# Recognizing a putative pre-16S rRNA nuclease with a minibinder

The site on this putative pre-16S rRNA nuclease from Actinomycetota mixes aliphatic side chains with polar and charged groups across helices, loops and a short strand. A binder must cover the nonpolar surface while compensating any polar group that it deprives of water. Here the candidate is a helical minibinder of 71 residues. All structures and binding effects are computed estimates, untested by experiment.

Target sequence: MNRGRRLGIDVGAVRVGVAICDPDGVLATPLLTVRRDVDGGADLRAIAGLVAEHDAVGVVVGLPRTLAGREGLAAEAARGFADALSGVLDVPVELSDERLTTVVATRQLRERGVKGRKQRAVVDQAAAVAILQGWLDARRLG

Starting binder: DEEEEEFRLLTIFFRGVFLQLLRRFERAVRAGKSREILETFVRMLEYFYNIWIGYYRQYLRARREREAREQ

Predicted complex (target, then binder):
Amino acid sequence: MNRGRRLGIDVGAVRVGVAICDPDGVLATPLLTVRRDVDGGADLRAIAGLVAEHDAVGVVVGLPRTLAGREGLAAEAARGFADALSGVLDVPVELSDERLTTVVATRQLRERGVKGRKQRAVVDQAAAVAILQGWLDARRLG
Amino acid sequence: DEEEEEFRLLTIFFRGVFLQLLRRFERAVRAGKSREILETFVRMLEYFYNIWIGYYRQYLRARREREAREQ
Repeated sequence: MNRGRRLGIDVGAVRVGVAICDPDGVLATPLLTVRRDVDGGADLRAIAGLVAEHDAVGVVVGLPRTLAGREGLAAEAARGFADALSGVLDVPVELSDERLTTVVATRQLRERGVKGRKQRAVVDQAAAVAILQGWLDARRLG
Repeated sequence: DEEEEEFRLLTIFFRGVFLQLLRRFERAVRAGKSREILETFVRMLEYFYNIWIGYYRQYLRARREREAREQ
């Protein structure tokens, strides 16, 4: 049984949503959002700092294979992000299929152009939580 | 009304998030999870309840405004 906190990651075009769980893997909670930095890597460094700060034992990155209109580009971005994270972390980075209904619904709200900036941030955090919670549920740590 | 429908969808979505979390909390209580974990559940329930109710209030406001225009 692999006990320890894990981070959940929702890779977006502008922002990266981050969730964290308890050491027993019972509940994923919102942690924060970092700005995407494709060219500079500041997003990767921020996440590596969070891994160190919370003594995380792993990272889970959502793979948006069910986003039909943009599935190729979004999935490629998520894979690239996971690969880059793997290069700078000492802990495993796993991709998690985003077929869960809650994750799909969250992305559909985002795609419909939810208008408020605060609403977008809340939806992004819910996406990261859903990704991590789905991964935890599949492993049944708690 | 585009705004009204958006708030309606957000309300329904976050009501679902809250209710699912509430069921998880009930199971955690029955399973005798630690006080720390149960307190985290309570904070999460408060967080999502406030989001849900916030969108519900916006939905009601938008609906009232639409109904006033249609009178």

Each trial mutates the reference, meaning the best design so far, and is compared with it. Residues belong to the binder unless identified as the target's.

## Trial 1: E6Y

E6Y leaves predicted affinity about the same and is not kept. In helix 1, E6 lies against target V114 and hydrogen-bonds to the backbone of target K115. Tyrosine retains only the packing, suggesting that the hydrogen bond is dispensable.

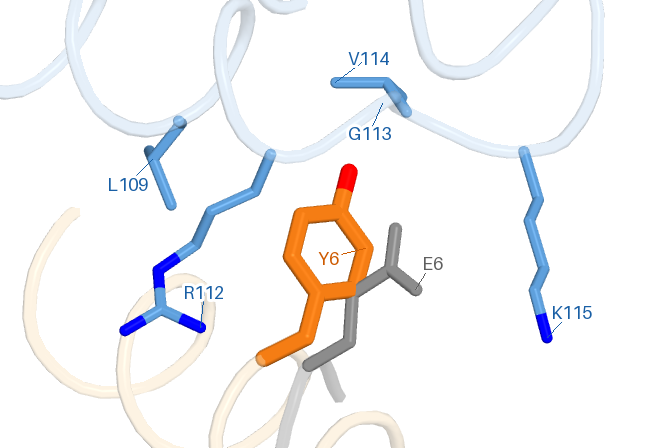
E6Y, with the old side chain in gray, the new in orange, and target residues including V114 and K115 in blue. Only one of the repeated predictions is pictured each time, with dashes for its possible hydrogen bonds; the text goes by what most predictions agree on, which may be fewer bonds.

## Trial 2: F41V

With F41V, predicted affinity decreases. In helix 2, F41 rests on target L27, whereas the variant has no reliably modeled position. The shorter valine probably cannot cover that leucine.

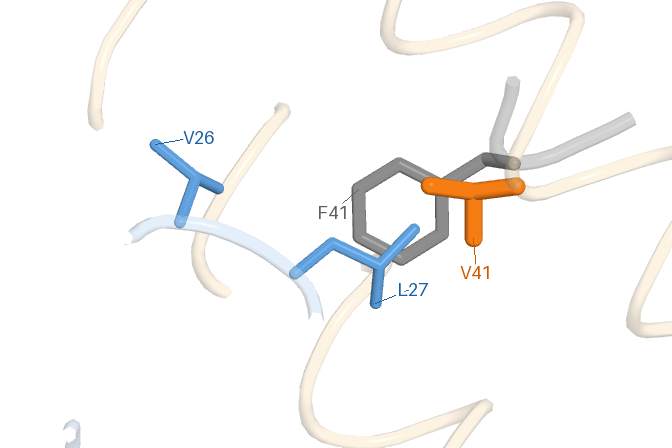
F41V beside target V26 and L27.

## Trial 3: R24M and I37R

Predicted affinity decreases with R24M and I37R. R24 lies along target Q133 and forms a salt bridge with target D137, while I37 meets target D22 and V26. The variant's placement is uncertain, and this trial cannot separate the mutations.

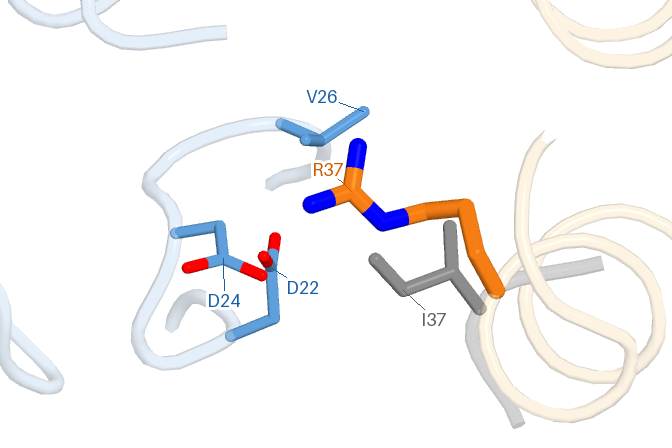
I37R overlaid on the earlier pose, near target D22, D24 and V26.

## Trial 4: E6F

E6F makes little difference to predicted affinity and is set aside. Phenylalanine gives up the hydrogen bond to target K115 but extends the packing from target V114 to L109 and R112. Gain and loss may cancel.

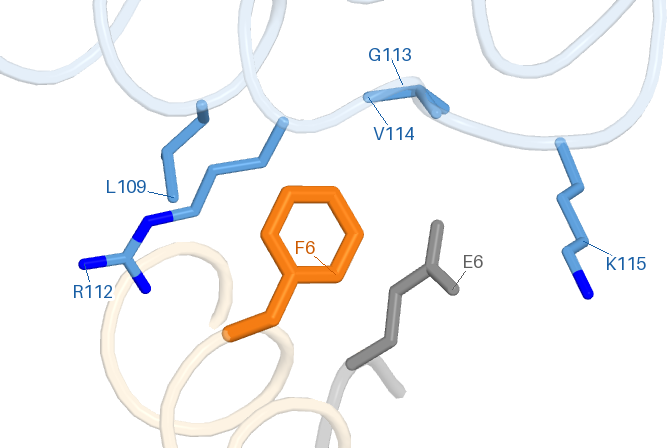
E6F among target L109, R112, V114 and K115.

## Trial 5: E6Q and F13Y

Together, E6Q and F13Y decrease predicted affinity. In the reference, E6 meets target V114 and K115, and F13 nestles among target A105, T106, L109 and A126. Burying a hydroxyl there could be costly, but the variant has no dependable bound model, and E6Q may contribute.

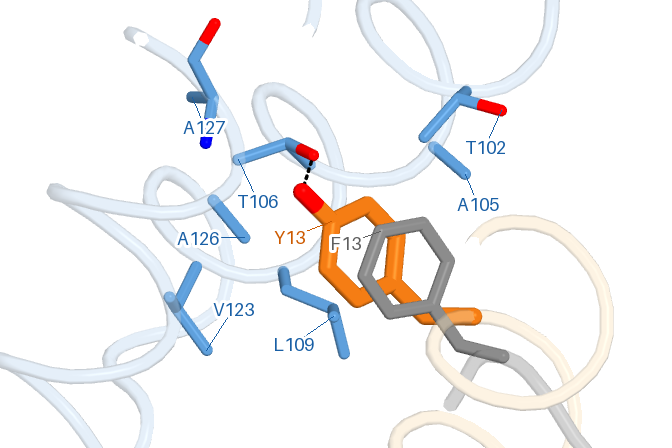
F13Y amid target A105, T106, L109 and A126.

## Trial 6: F7Y

Predicted affinity holds steady with F7Y, so the reference stands. Either ring only grazes target Q119, which probably leaves the added hydroxyl little to do.

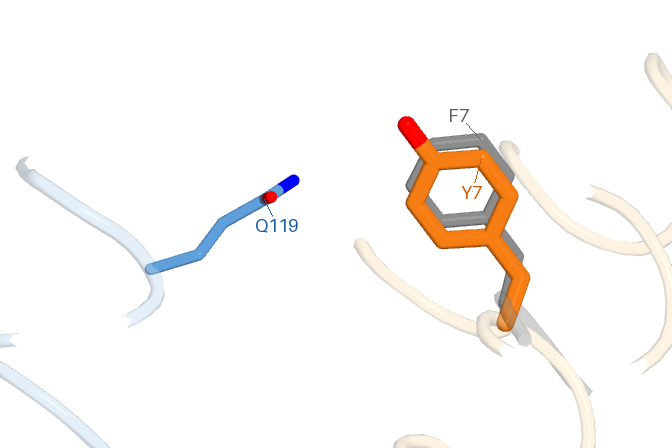
F7Y next to target Q119.

## Trial 7: Q20S and F41V

Combining Q20S with F41V decreases predicted affinity. Q20 only brushes target T102, while F41 covers target L27. The new contacts are uncertain, but the earlier result for F41V alone suggests that the valine suffices to explain the loss.

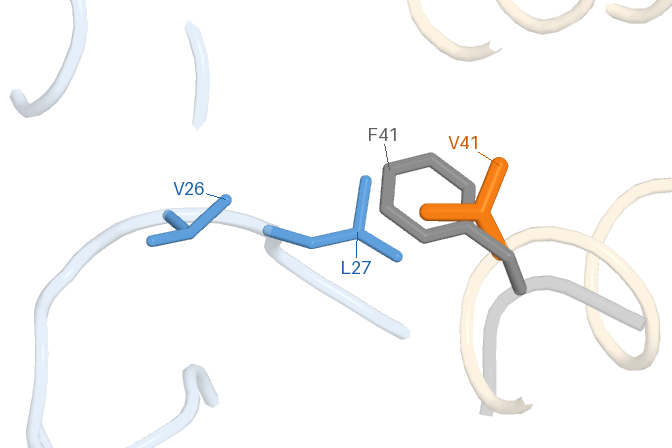
F41V in the double mutant, with target V26 and L27.

## Trial 8: E36D

E36D brings a decrease in predicted affinity. E36 has no persistent target partner, and the aspartate variant cannot be placed reliably. The contacts do not explain this result.

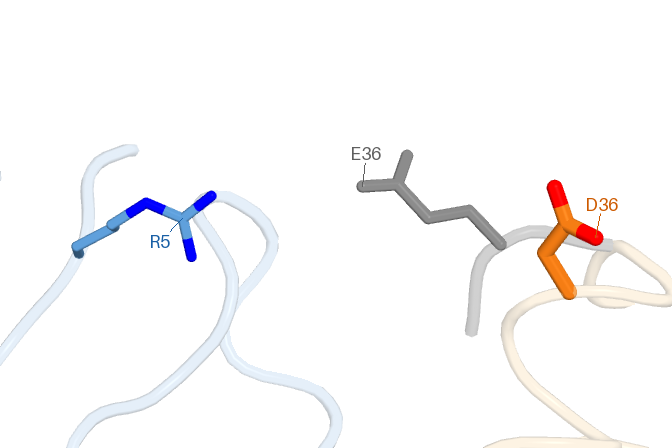
E36D shown with target R5.

## Trial 9: K33R and M44Q

Predicted affinity increases with K33R and M44Q, and both enter the reference. In the binder's loop, K33 scarcely reaches target G142, whereas R33 settles against target V26. M44 covers target T29 and P30; Q44 keeps the threonine contact, and binder F48 takes up the proline. Better packing around the target's strand and adjoining loop may be responsible, though neither mutation can be credited alone.

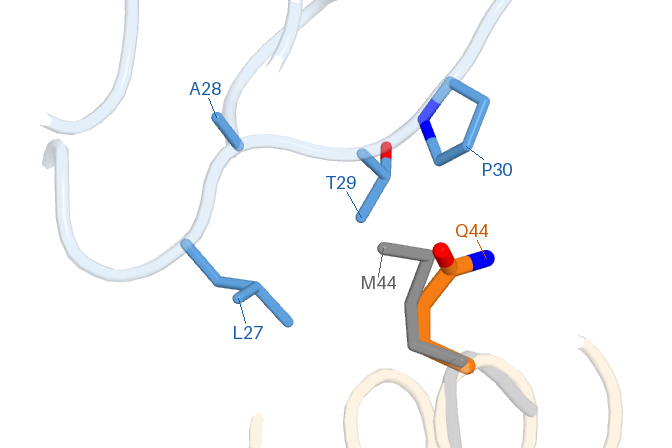
M44Q along target L27, A28, T29 and P30.

## Trial 10: L10Q and T40S

L10Q with T40S sharply decreases predicted affinity. L10 sits against target V114 and Q119, while T40 now only skims target L27 and T29. No clear binding mode emerges for the variant. A polar amide may suit the leucine's surroundings poorly, although T40S could share the blame.

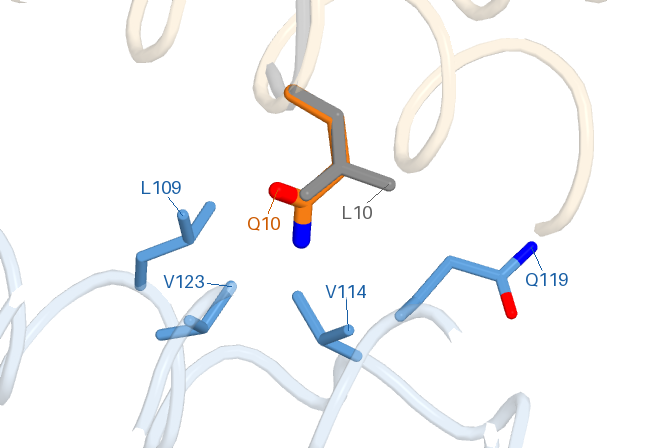
L10Q overlaid on the earlier pose, among target L109, V114, Q119 and V123.

## Trial 11: E6F and F14Y

A large decrease in predicted affinity follows E6F and F14Y. The reference's E6 engages target V114 and K115, and F14 covers target V122 and V123; the variant's contacts are unresolved. Because E6F alone is neutral in the starting design, suspicion falls on placing a hydroxyl against the valines.

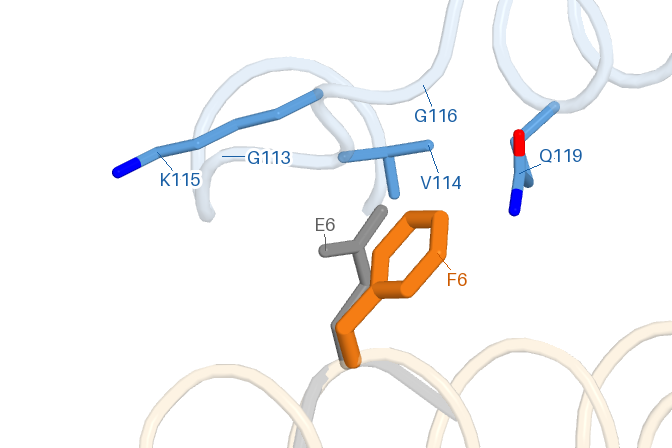
E6F overlaid on the earlier pose, near target V114, K115 and Q119.

## Trial 12: E6S and L9M

E6S and L9M leave predicted affinity essentially unchanged, and neither is retained. Serine loses the backbone hydrogen bond and only brushes target V114 and K115. M9 keeps the leucine's contact with target R112 and adds target L109, while F14 gains target A126. The extra packing may offset the loss.

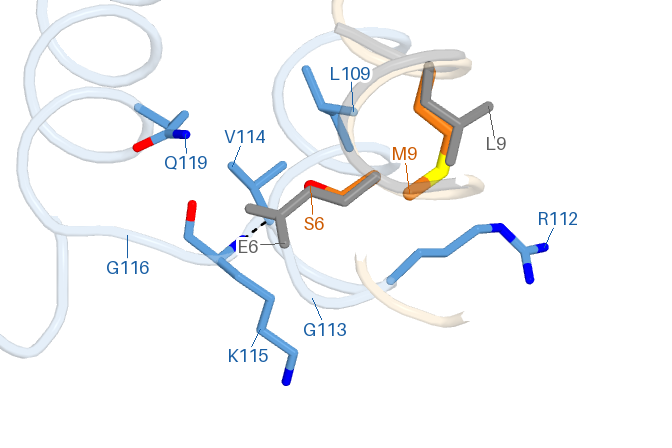
E6S and L9M facing target L109, R112, V114 and K115.

## Trial 13: E6H and F7R

Predicted affinity decreases steeply with E6H and F7R. E6 contacts target V114 and K115, F7 hardly meets target Q119, and the variant lacks a trustworthy pose. Both positions tolerate other replacements, so the contacts leave this loss unexplained.

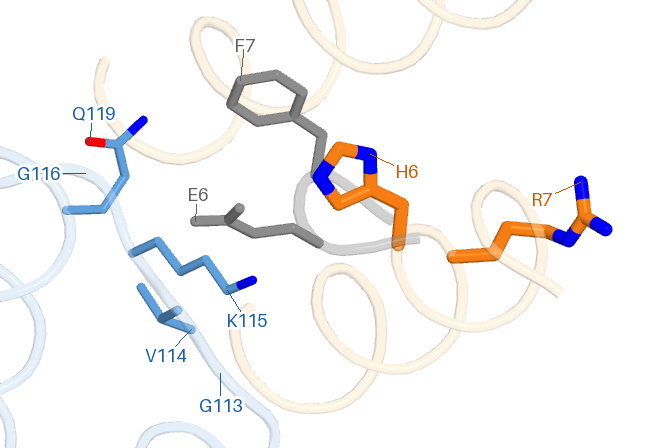
E6H and F7R overlaid on the earlier pose, beside target V114, K115 and Q119.

## Trial 14: I37R

On its own, I37R greatly decreases predicted affinity. Isoleucine fits against target D22 and V26, while the arginine variant finds no well-defined position. Despite the nearby acid, this spot appears to prefer compact nonpolar packing to a long cation.

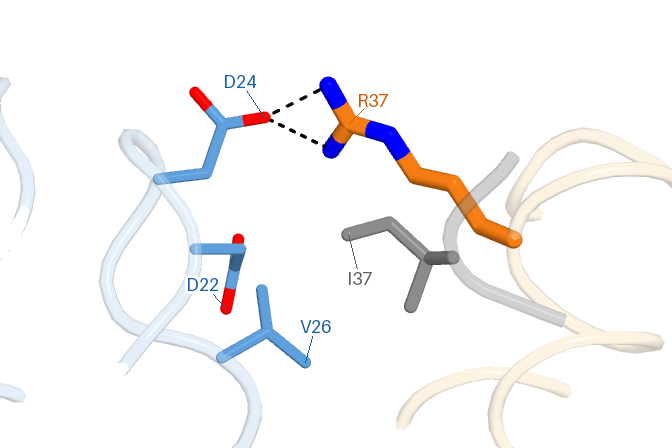
I37R near target D22, D24 and V26.

## Trial 15: L10K and I51V

With L10K and I51V, predicted affinity decreases sharply. L10 contacts target V114 and Q119, and I51 contacts target V122; their replacements cannot be located with confidence. As in trial 10, polarity at position 10 is a plausible cause, but again a second mutation clouds the inference.

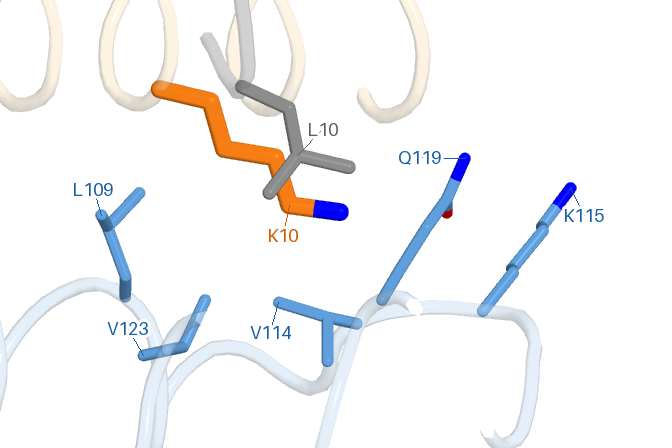
L10K among target L109, V114, Q119 and V123.

## Trial 16: F48Y and Y55H

F48Y and Y55H increase predicted affinity and are carried forward. Where F48 presses on target P30, Y48 only grazes target P30 and V129. H55 preserves the tyrosine's packing against target Q119, which L10 ceases to contact. These lighter contacts offer no evident reason for the gain.

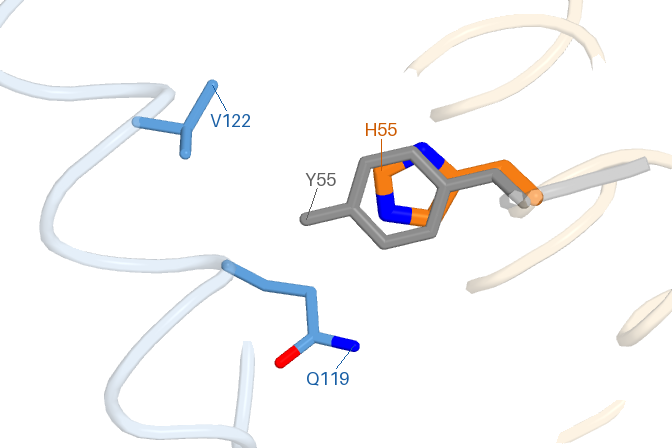
Y55H beside target Q119 and V122.

## Trial 17: R24S

R24S produces a large increase in predicted affinity and joins the reference. Serine still lies against target Q133, and a hydrogen bond replaces the salt bridge to target D137. Farther along helix 1, E2 gains a backbone hydrogen bond to target R112, E5 packs against that same arginine, and L9 reaches target Q108, while F13 loses target A105. The smaller side chain may let the whole helix seat more favorably.

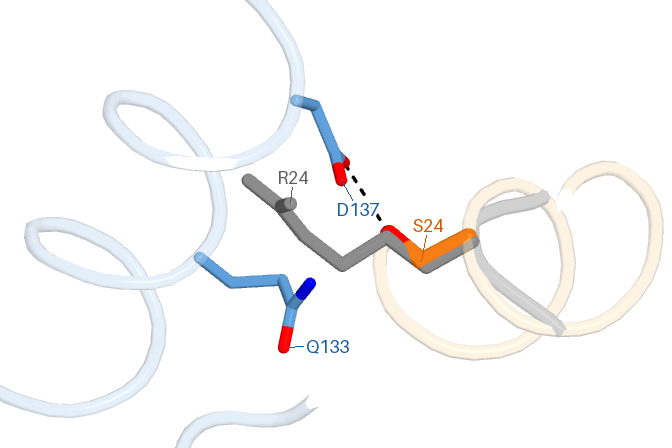
R24S with target Q133 and D137, the old binder overlaid on the new pose.

## Trial 18: R33E and Y48W

Predicted affinity barely moves with R33E and Y48W, so the reference stays. E33 keeps the contact with target V26 and turns a like-charge approach to target R140 into a salt bridge. Y48 by now rests on target A126, and tryptophan adds target P30 and V129. Elsewhere, E2 pairs with target K115 and I51 meets target V122, but Q44 loses a hydrogen bond to the backbone of target A28. That loss and the cost of desolvating charges may balance the gains.

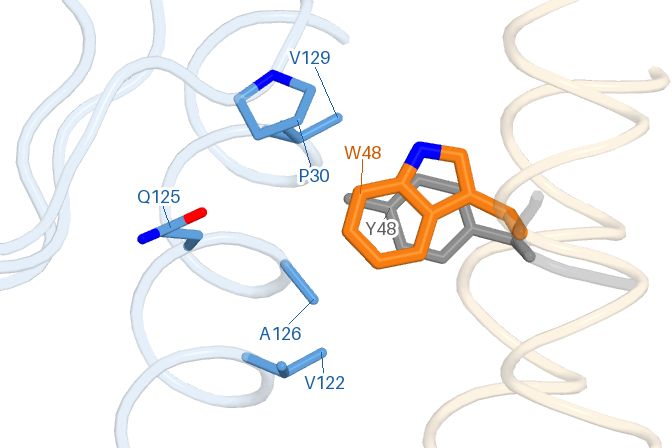
Y48W among target P30, A126 and V129.

## Trial 19: E6M and F13L

E6M and F13L give about the same predicted affinity and are not adopted. Methionine exchanges the glutamate's contacts with target K115 for packing on target L109, R112 and V114. L13 retains target T102, L109 and V123 but relinquishes target T106, A126 and A127. V17 picks up target A126, Q20 packs against target Q133 and S24 hydrogen-bonds to it, while E2 loses its bond to target R112. These rearrangements may compensate for the missing ring.

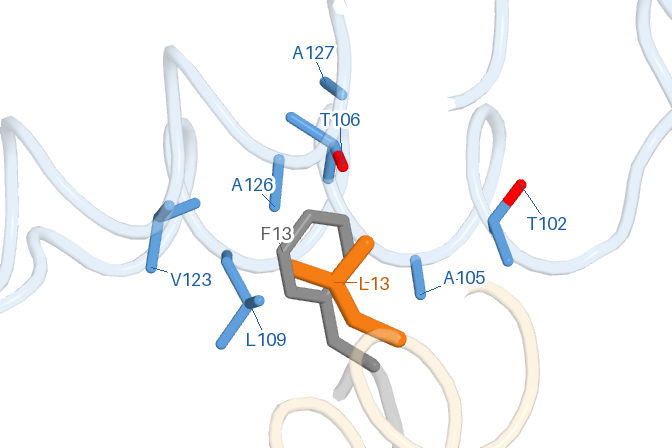
F13L amid target T102, T106, L109, V123 and A126.

## What the target asks of a binder

The best design is that of trial 17, carrying R24S, K33R, M44Q, F48Y and Y55H. Its predicted affinity is far above that of the start, and its interface is modeled with confidence.

Final binder: DEEEEEFRLLTIFFRGVFLQLLRSFERAVRAGRSREILETFVRQLEYYYNIWIGHYRQYLRARREREAREQ

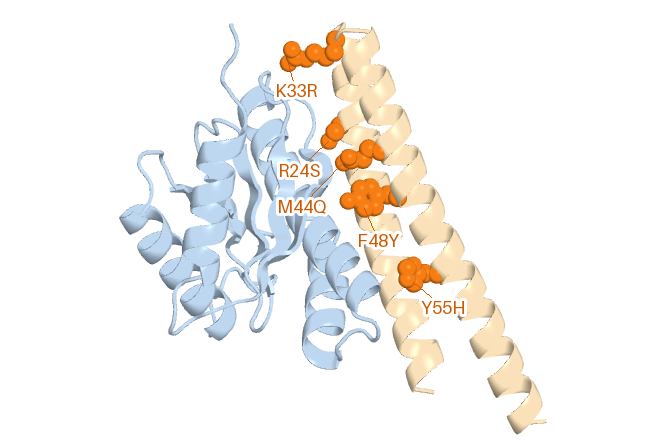
The final complex, with the target in pale blue, the binder in pale orange and the side chains that differ from the start as orange spheres.

The predictions favor nonpolar side chains in two regions. On helix 1, L9, L10, F13 and F14 cover the surface around target L109, V122, V123 and A126, with leucine tolerated at position 13 alongside E6M. On helix 2, aliphatic I37 and aromatic F41 cover the loop bearing target V26 and L27.

Around these patches, the models prefer hydrogen-bonding residues. The clearest case is the small S24, facing target D137. Q44, bonded to the backbone of target A28, and H55, bonded to target Q119, are supported only together with R33 and Y48, respectively. Position 6 accepts varied chemistry without evident benefit.

The predictions argue against arginine at 37, valine at 41 and aspartate at 36. Less certainly, since the evidence comes from paired mutations, they disfavor polar residues at 10, tyrosine at 13 or 14, and H6 combined with R7. Extra contacts, even salt bridges, do not by themselves ensure higher predicted affinity.